# Minibinder variants against a DUF1697 domain-containing protein

The target is a DUF1697 domain-containing protein from Alphaproteobacteria.

Target sequence: MPRYLALLGSINVGGNRIKMIDLKAALEGAGFEDVATVAASGNVIFADERDPAMLEIRLESVVQQSFGFTSCAMVRSAEEVRYAIEENPFHGTGPEHGSDKMVHSIFLSQQPDTTAVDALIEEHRAKGSERLALGDRVLFLGYVHGVGVSDLSNKTLERRLKVKGTARNMTSLKRILGKMVA

Starting minibinder: MADIYKVGEGLSKLQQQILFYMMFGDVDEPTEENIREFYRFLKANPKLKKVEEKLAKAFPEILKQ

The two are predicted to dock like this:
């Protein structure tokens, strides 16, 4: 039986306060199996045979019905989580790489247009504030030269890239993957 | 205790995710030491001055040193 990660957006930020025990109970009540949460950011591991796109719709519906706000759900397999860990170009041990806390993956609702992403990457490179790279339905972000405030916003992702996104750092992804394959 | 996630109000939701999940993404509940680490991180980042000020107002006893 396939196991998936659900990455729920906007959990415990922007005024959307949810206890993980209540999230787990709501998903179990909606028929999701083997539900486990990781940390407080809305990472849900579960088993299901249904199509990931259908699961995303159902997850969003459960959150809306049980907690009263709109959350974008991204469903990923363990292989896709491993991809985000292994293929992040800002993750490594060199001087051009960031620590696990400082290296992020923004999981995307769909693959964005490459031309639009390339323009955004160049703008951020020219500013020198953060580095971006596009992967398979993920936008990698790194603070290689210390720390900063991201110049990305949900409006930028939605208006320029026509996607929704939710971010997780490398520390979280490694913990999540460990729980998925255990 | 004060709600630590409120100190990010004014940032976009994506920026709040990046910041808070970087600091607390591997814990179930922020501890006093997590709050002190967050404060040290904010002090090293002048662009986050407004967040730093809100954190200091929210947790004055923990951040007294």
């Amino acid at each position: 039986m396939p196991r998936y990660l659900a990455l729920l957006g906007s959990i415990n930020v922007g005024g959307n306060r949810i206890k993980m025990i209540d999230l787990k109970a709501a998903l179990e009540g909606a028929g999701f199996e083997d539900v486990a949460t990781v940390a407080a950011s809305g990472n849900v591991i579960f088993a299901d045979e249904r199509d990931p796109a259908m699961l995303e719709i159902r997850l969003e519906s459960v959150v809306q019905q049980s907690f009263g706000f709109t959350s974008c759900a991204m469903v990923r397999s363990a292989e896709e989580v491993r991809y985000a860990i292994e293929e992040n170009p800002f993750h490594g041990t060199g001087p051009e790489h960031g620590s696990d806390k400082m290296v992020h993956s923004i999981f995307l609702s769909q693959q964005p247009d490459t031309t639009a992403v390339d323009a955004l990457i160049e703008e951020h490179r020219a500013k020198g504030s953060e580095r971006l790279a596009l992967g398979d339905r993920v936008l990698f972000l790194g603070y290689v030269h210390g720390v900063g405030v991201s110049d990305l916003s949900n409006k930028t992702l939605e208006r320029r890239l026509k996607v929704k996104g939710t971010a997780r750092n490398m520390t979280s992804l490694k913990r999540i993957l460990g729980k998925m394959v255990a | 205790m004060a709600d630590i996630y409120k100190v990010g109000e004014g940032l976009s939701k994506l920026q709040q995710q990046i910041l808070f999940y970087m600091m607390f993404g591997d814990v179930d509940e922020p501890t006093e030491e997590n709050i002190r680490e967050f404060y040290r991180f904010l002090k090293a980042n002048p662009k986050l001055k407004k967040v730093e000020e809100k954190l200091a107002k929210a947790f004055p006893e923990i951040l007294k040193q």

Nothing here has been tested at the bench: all structures and effects on binding are computed predictions.

## 1. M22E

Engineered into the starting binder, the first parent, the M22E mutation is predicted to loosen binding. In the binder's first helix, M22 lies against target K101, M102 and H104, whereas glutamate reaches only M102. The salt bridge from binder E37 to target K101 also disappears. The shorter, charged side chain probably covers this patch less well than methionine.

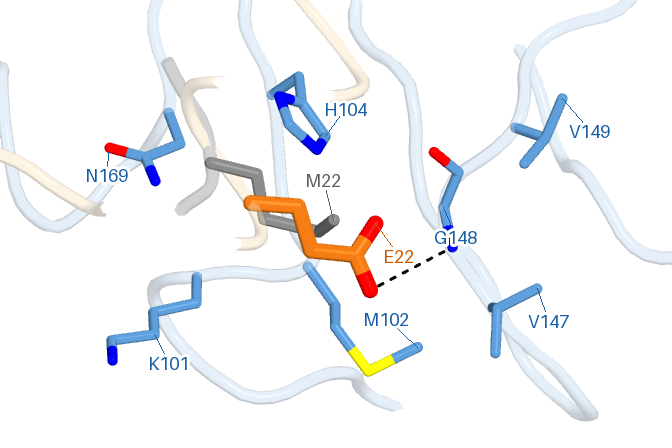
M22E near target K101, M102 and H104, with the old side chain in gray, the new one in orange and target residues in blue. Each close-up shows one of several predicted models, with close polar atoms joined by dashes; some don't hold up in repeat predictions, and the text doesn't count them.

## 2. L14R

Against the target, the L14R form is predicted to perform far worse than the parent. Binder L14, in the first helix, nestles against target I106, L152, S153 and L157. The variant has no reliable pose, but a long, charged arginine is presumably hard to bury in this largely hydrophobic site.

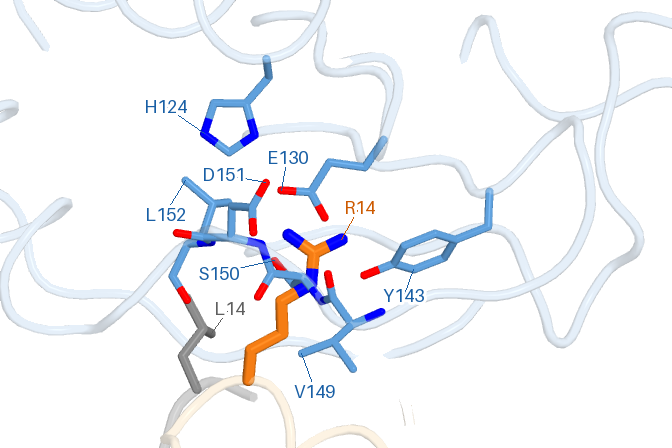
L14R overlaid on the parent's pose, near target V149, S150, D151 and L152.

## 3. Q17I and G25S

Q17I and G25S leave the design a much weaker binder in the model, with no dependable placement on the target. In the parent, helical Q17 hydrogen-bonds to target T166 and the A167 backbone, while loop residue G25 bonds to target S172 through its own backbone. Isoleucine cannot make glutamine's side-chain bonds, a plausible cost, although the two mutations are not separated.

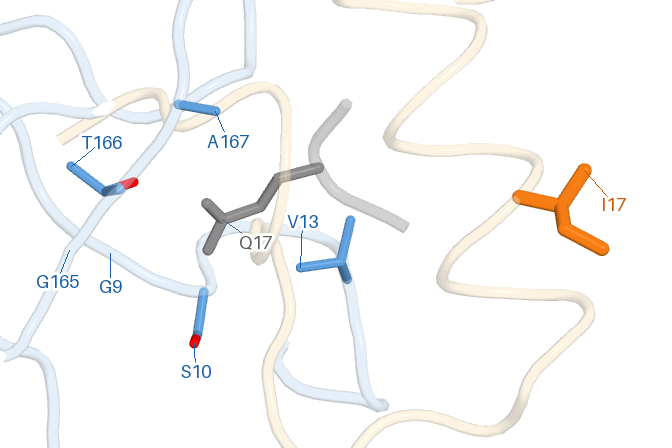
Q17I overlaid on the parent's pose, near target S10, T166 and A167.

## 4. D3V and L14R

Under D3V and L14R, predicted affinity goes down sharply, and the binding mode is unresolved. Valine removes the charge that pairs binder loop residue D3 with target R17. Since L14R alone causes a large predicted loss, this variant says little about position 3.

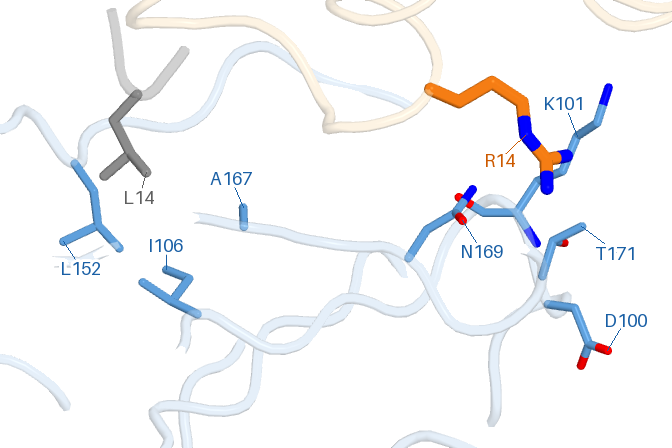
L14R overlaid on the parent's pose, near target I106, L152 and A167.

## 5. Q16L and N45Q

Introduced together, Q16L and N45Q are predicted to loosen binding greatly. The parent's helical Q16 rests on target V13 and hydrogen-bonds to the target's G14 backbone, while loop residue N45 touches target V147. Leucine's inability to form that bond may matter, but without a trustworthy pose neither mutation can be singled out.

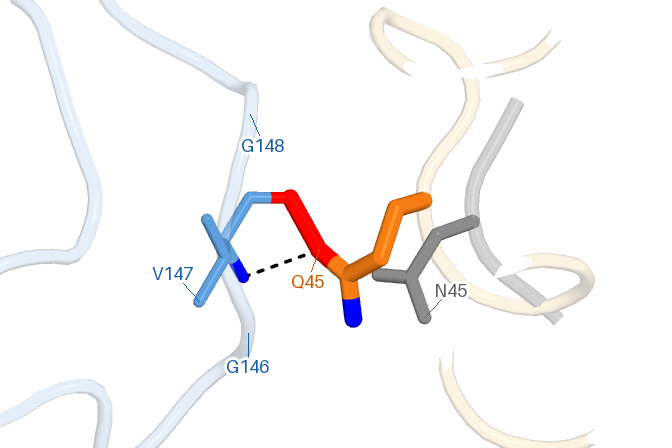
N45Q near target G146, V147 and G148.

## 6. Q17E

The Q17E form is predicted to perform far better than the parent. Glutamate keeps glutamine's hydrogen bonds to target T166 and the A167 backbone and adds one to the backbone of target S10. With nearly the same shape as the amide, the carboxylate is a stronger acceptor, which likely suits the backbone NH and hydroxyl groups here. This variant becomes the parent.

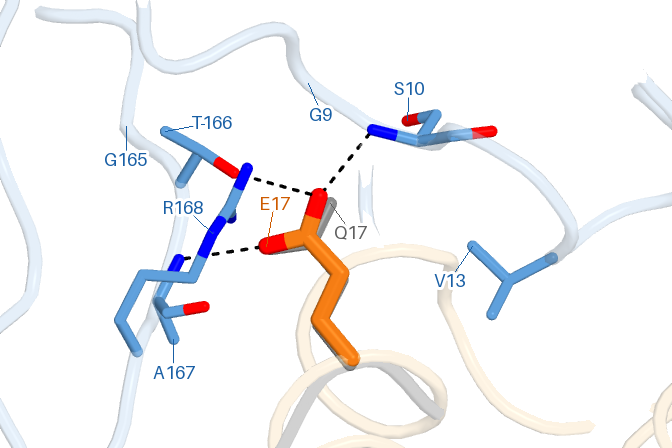
Q17E among target S10, T166 and A167.

## 7. E9F, I18M and Y21E

E9F, I18M and Y21E make the design a stronger binder by prediction. Binder loop position 9 has no persistent target contact before or after. In the first helix, I18 touches only target H104, whereas the longer, flexible M18 also reaches I106, L141, V149, S150 and A167, and its backbone hydrogen-bonds to H104.

Binder Y21 lies against target V13, S41 and R168 and bonds to the I11 backbone. E21 instead hydrogen-bonds to target S41, S172 and N169 while still contacting R168. Fuller packing at 18 and a better polar match at 21 may both outweigh the loss of the salt bridge from binder D3 to target R17, but neither is isolated. All three mutations carry forward.

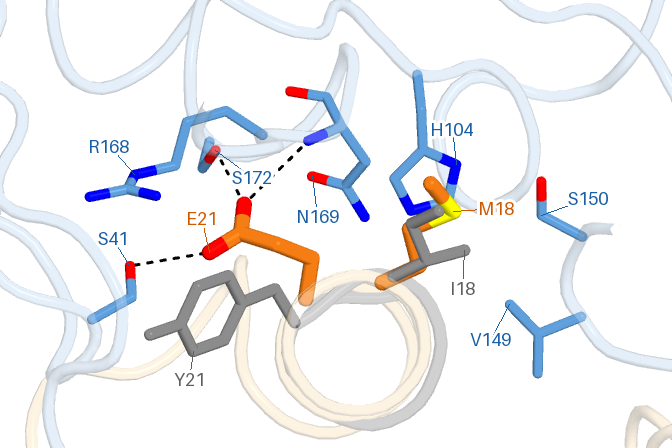
Y21E and I18M near target S41, H104, V149, R168, N169 and S172.

## 8. K6D

Under K6D, computed affinity goes down. Neither side chain at this binder loop position holds a lasting target contact, yet the pose shifts: binder Y5 leaves target N12 and R17 for N154, K155 and E158. The charge reversal may act indirectly by repositioning the loop, though local contacts do not explain the loss.

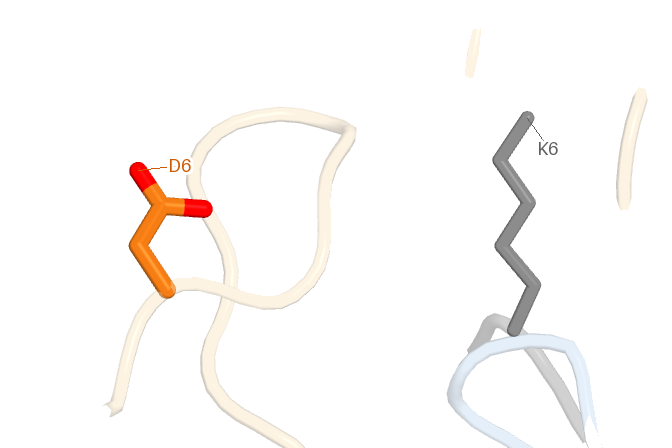
K6D, with the parent binder overlaid on the new pose and no target residue near enough to draw.

## 9. S12E, E17V and P30K

Engineered into the parent, S12E, E17V and P30K loosen predicted binding severely and yield no credible pose. The parent's loop residues S12 and P30 touch target S153 and A40, respectively. Valine at binder position 17 cannot maintain glutamate's bonds to target S10, T166 and A167. That is a likely cause, consistent with the Q17I variant, but the other mutations may contribute.

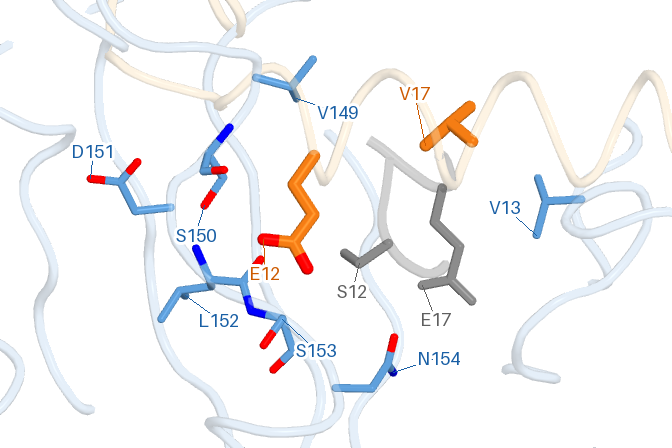
E17V and S12E overlaid on the parent's pose, near target V13, S153 and N154.

## 10. V27Q

Against the target, the V27Q form is expected to perform worse than the parent. Binder loop residue V27 only grazes target A39, A40 and R175, and glutamine just brushes A39. Nearby, binder G25 loses its backbone hydrogen bond to target R175, and binder P30 leaves target A40. The compact, branched valine may help shape this loop.

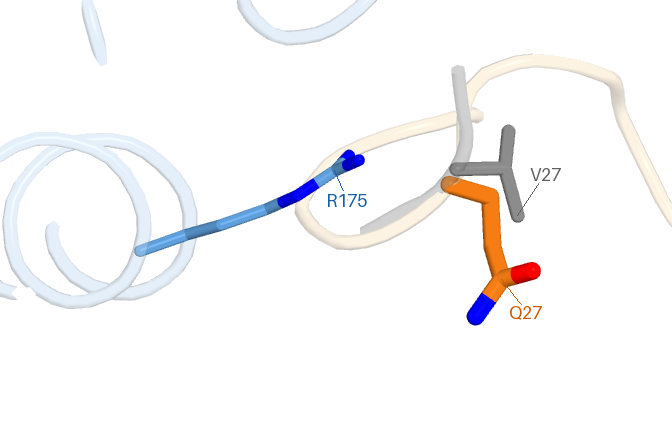
V27Q beside target R175.

## 11. L14M, G25Q and D28E

L14M, G25Q and D28E leave the design a weaker predicted binder, with a shifted pose. M14 preserves much of leucine's packing, including target I106 and L152. In the binder's loop, Q25 contacts target T171 and bonds to S172 but lacks glycine's backbone bond to R175.

Binder D28 forms a salt bridge with target R175 and bonds to the A39 backbone. The longer E28 gives up both and touches target M20, while binder D26 takes over the pairing with R175. Aspartate's shorter reach may fit better, although the loss cannot be assigned to one mutation.

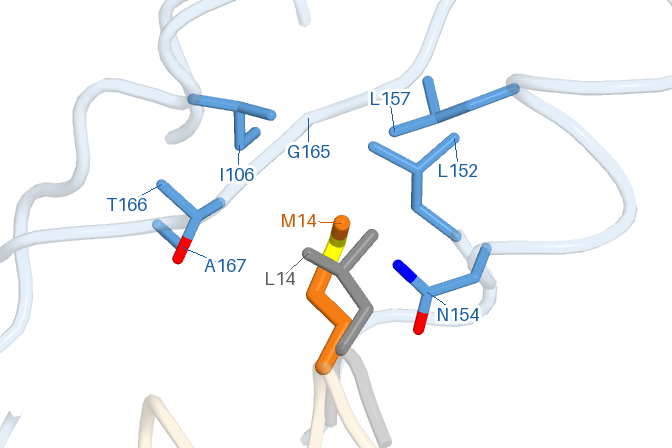
L14M among target I106, L152, N154 and L157.

## 12. S12D and G25S

Under S12D and G25S, predicted affinity goes up. Just before the binder's first helix, D12 retains serine's contact with target S153 and adds packing and a hydrogen bond at N154, binding its backbone. Binder S25 keeps the backbone bond to target R175, adds a hydrogen bond to N169 and touches T171.

Short polar side chains seem to suit both sites, though their contributions are not separated. G25S also appears in variant 3, which suggests that the large predicted loss there owes more to Q17I, although the parent differs. Both mutations carry forward.

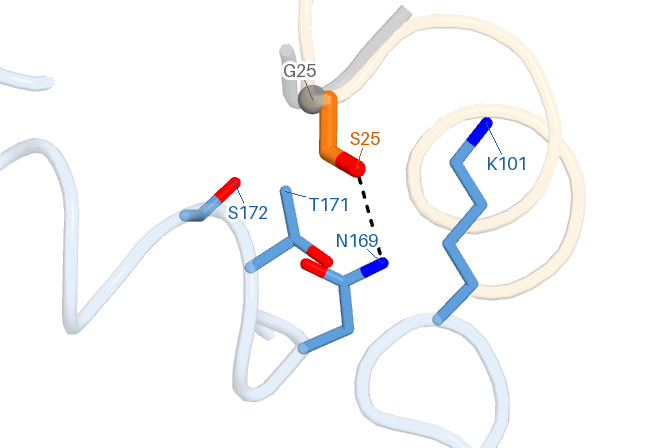
G25S near target K101, N169, T171 and S172.

## 13. M23F

Engineered into the parent, M23F roughly preserves predicted binding. Neither methionine nor phenylalanine at this position in the binder's first helix engages the target consistently, which probably explains the tolerance. The mutation is not retained.

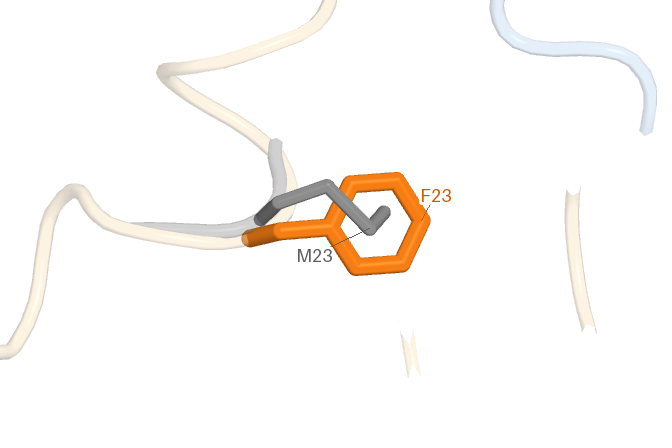
M23F, with no target residue close enough to draw.

## 14. G8D

The G8D form is predicted to perform on a par with the parent. This binder loop position makes no sustained target contact with either residue, so the added carboxylate apparently finds no partner. The parent is unchanged.

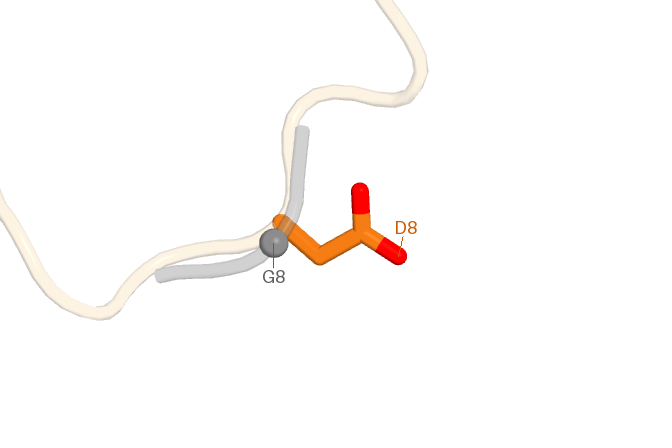
G8D, with no target residue within drawing range.

## 15. V27Q

V27Q, applied to the current parent, again leaves a weaker binder in the model. Binder V27 now hydrogen-bonds to target R175 through its backbone, whereas Q27 only skims target A39, A40 and R175. Binder D3 and K6 also lose contact with target R17. Both V27Q variants lose a backbone bond to R175, supporting the inference that valine helps position the loop.

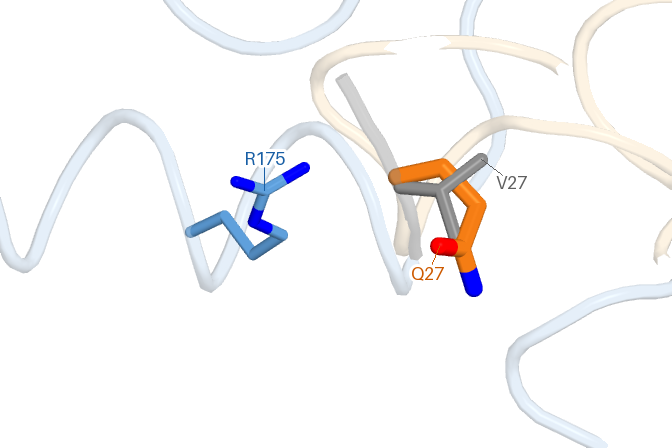
V27Q next to target R175.

## Final design and target preferences

The best design is variant 12, which carries E9F, S12D, Q17E, I18M, Y21E and G25S. It is predicted to bind far better than the starting design, with a confidently modelled interface.

Final sequence: MADIYKVGFGLDKLQQEMLFEMMFSDVDEPTEENIREFYRFLKANPKLKKVEEKLAKAFPEILKQ

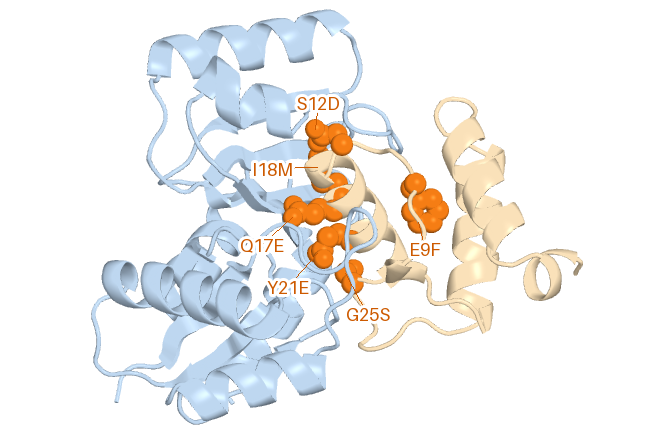
The final complex, with the target in pale blue, the binder in pale orange and side chains that differ from the start as orange spheres.

The predictions favor a first helix that combines hydrophobic packing with hydrogen-bond acceptors. Leucine at binder position 14 fits target I106, L152 and L157, while methionines at 18 and 22 cover the region around target H104. Glutamate at binder position 17, facing target S10, T166 and A167, gives the clearest single gain. Glutamate at 21 complements target S41, N169 and S172, though its support, like that for M18, comes from a combined variant.

In the binder's loops, the predictions favor short polar residues: D12 at target N154, S25 at target N169 and D28 at target R175, each tested only alongside other mutations. Valine is preferred to glutamine at 27, while binder positions 8 and 23 tolerate the changes tried. The predictions disfavor arginine at 14, glutamate at 22, aspartate at 6 and, less certainly, branched hydrophobic residues at 17.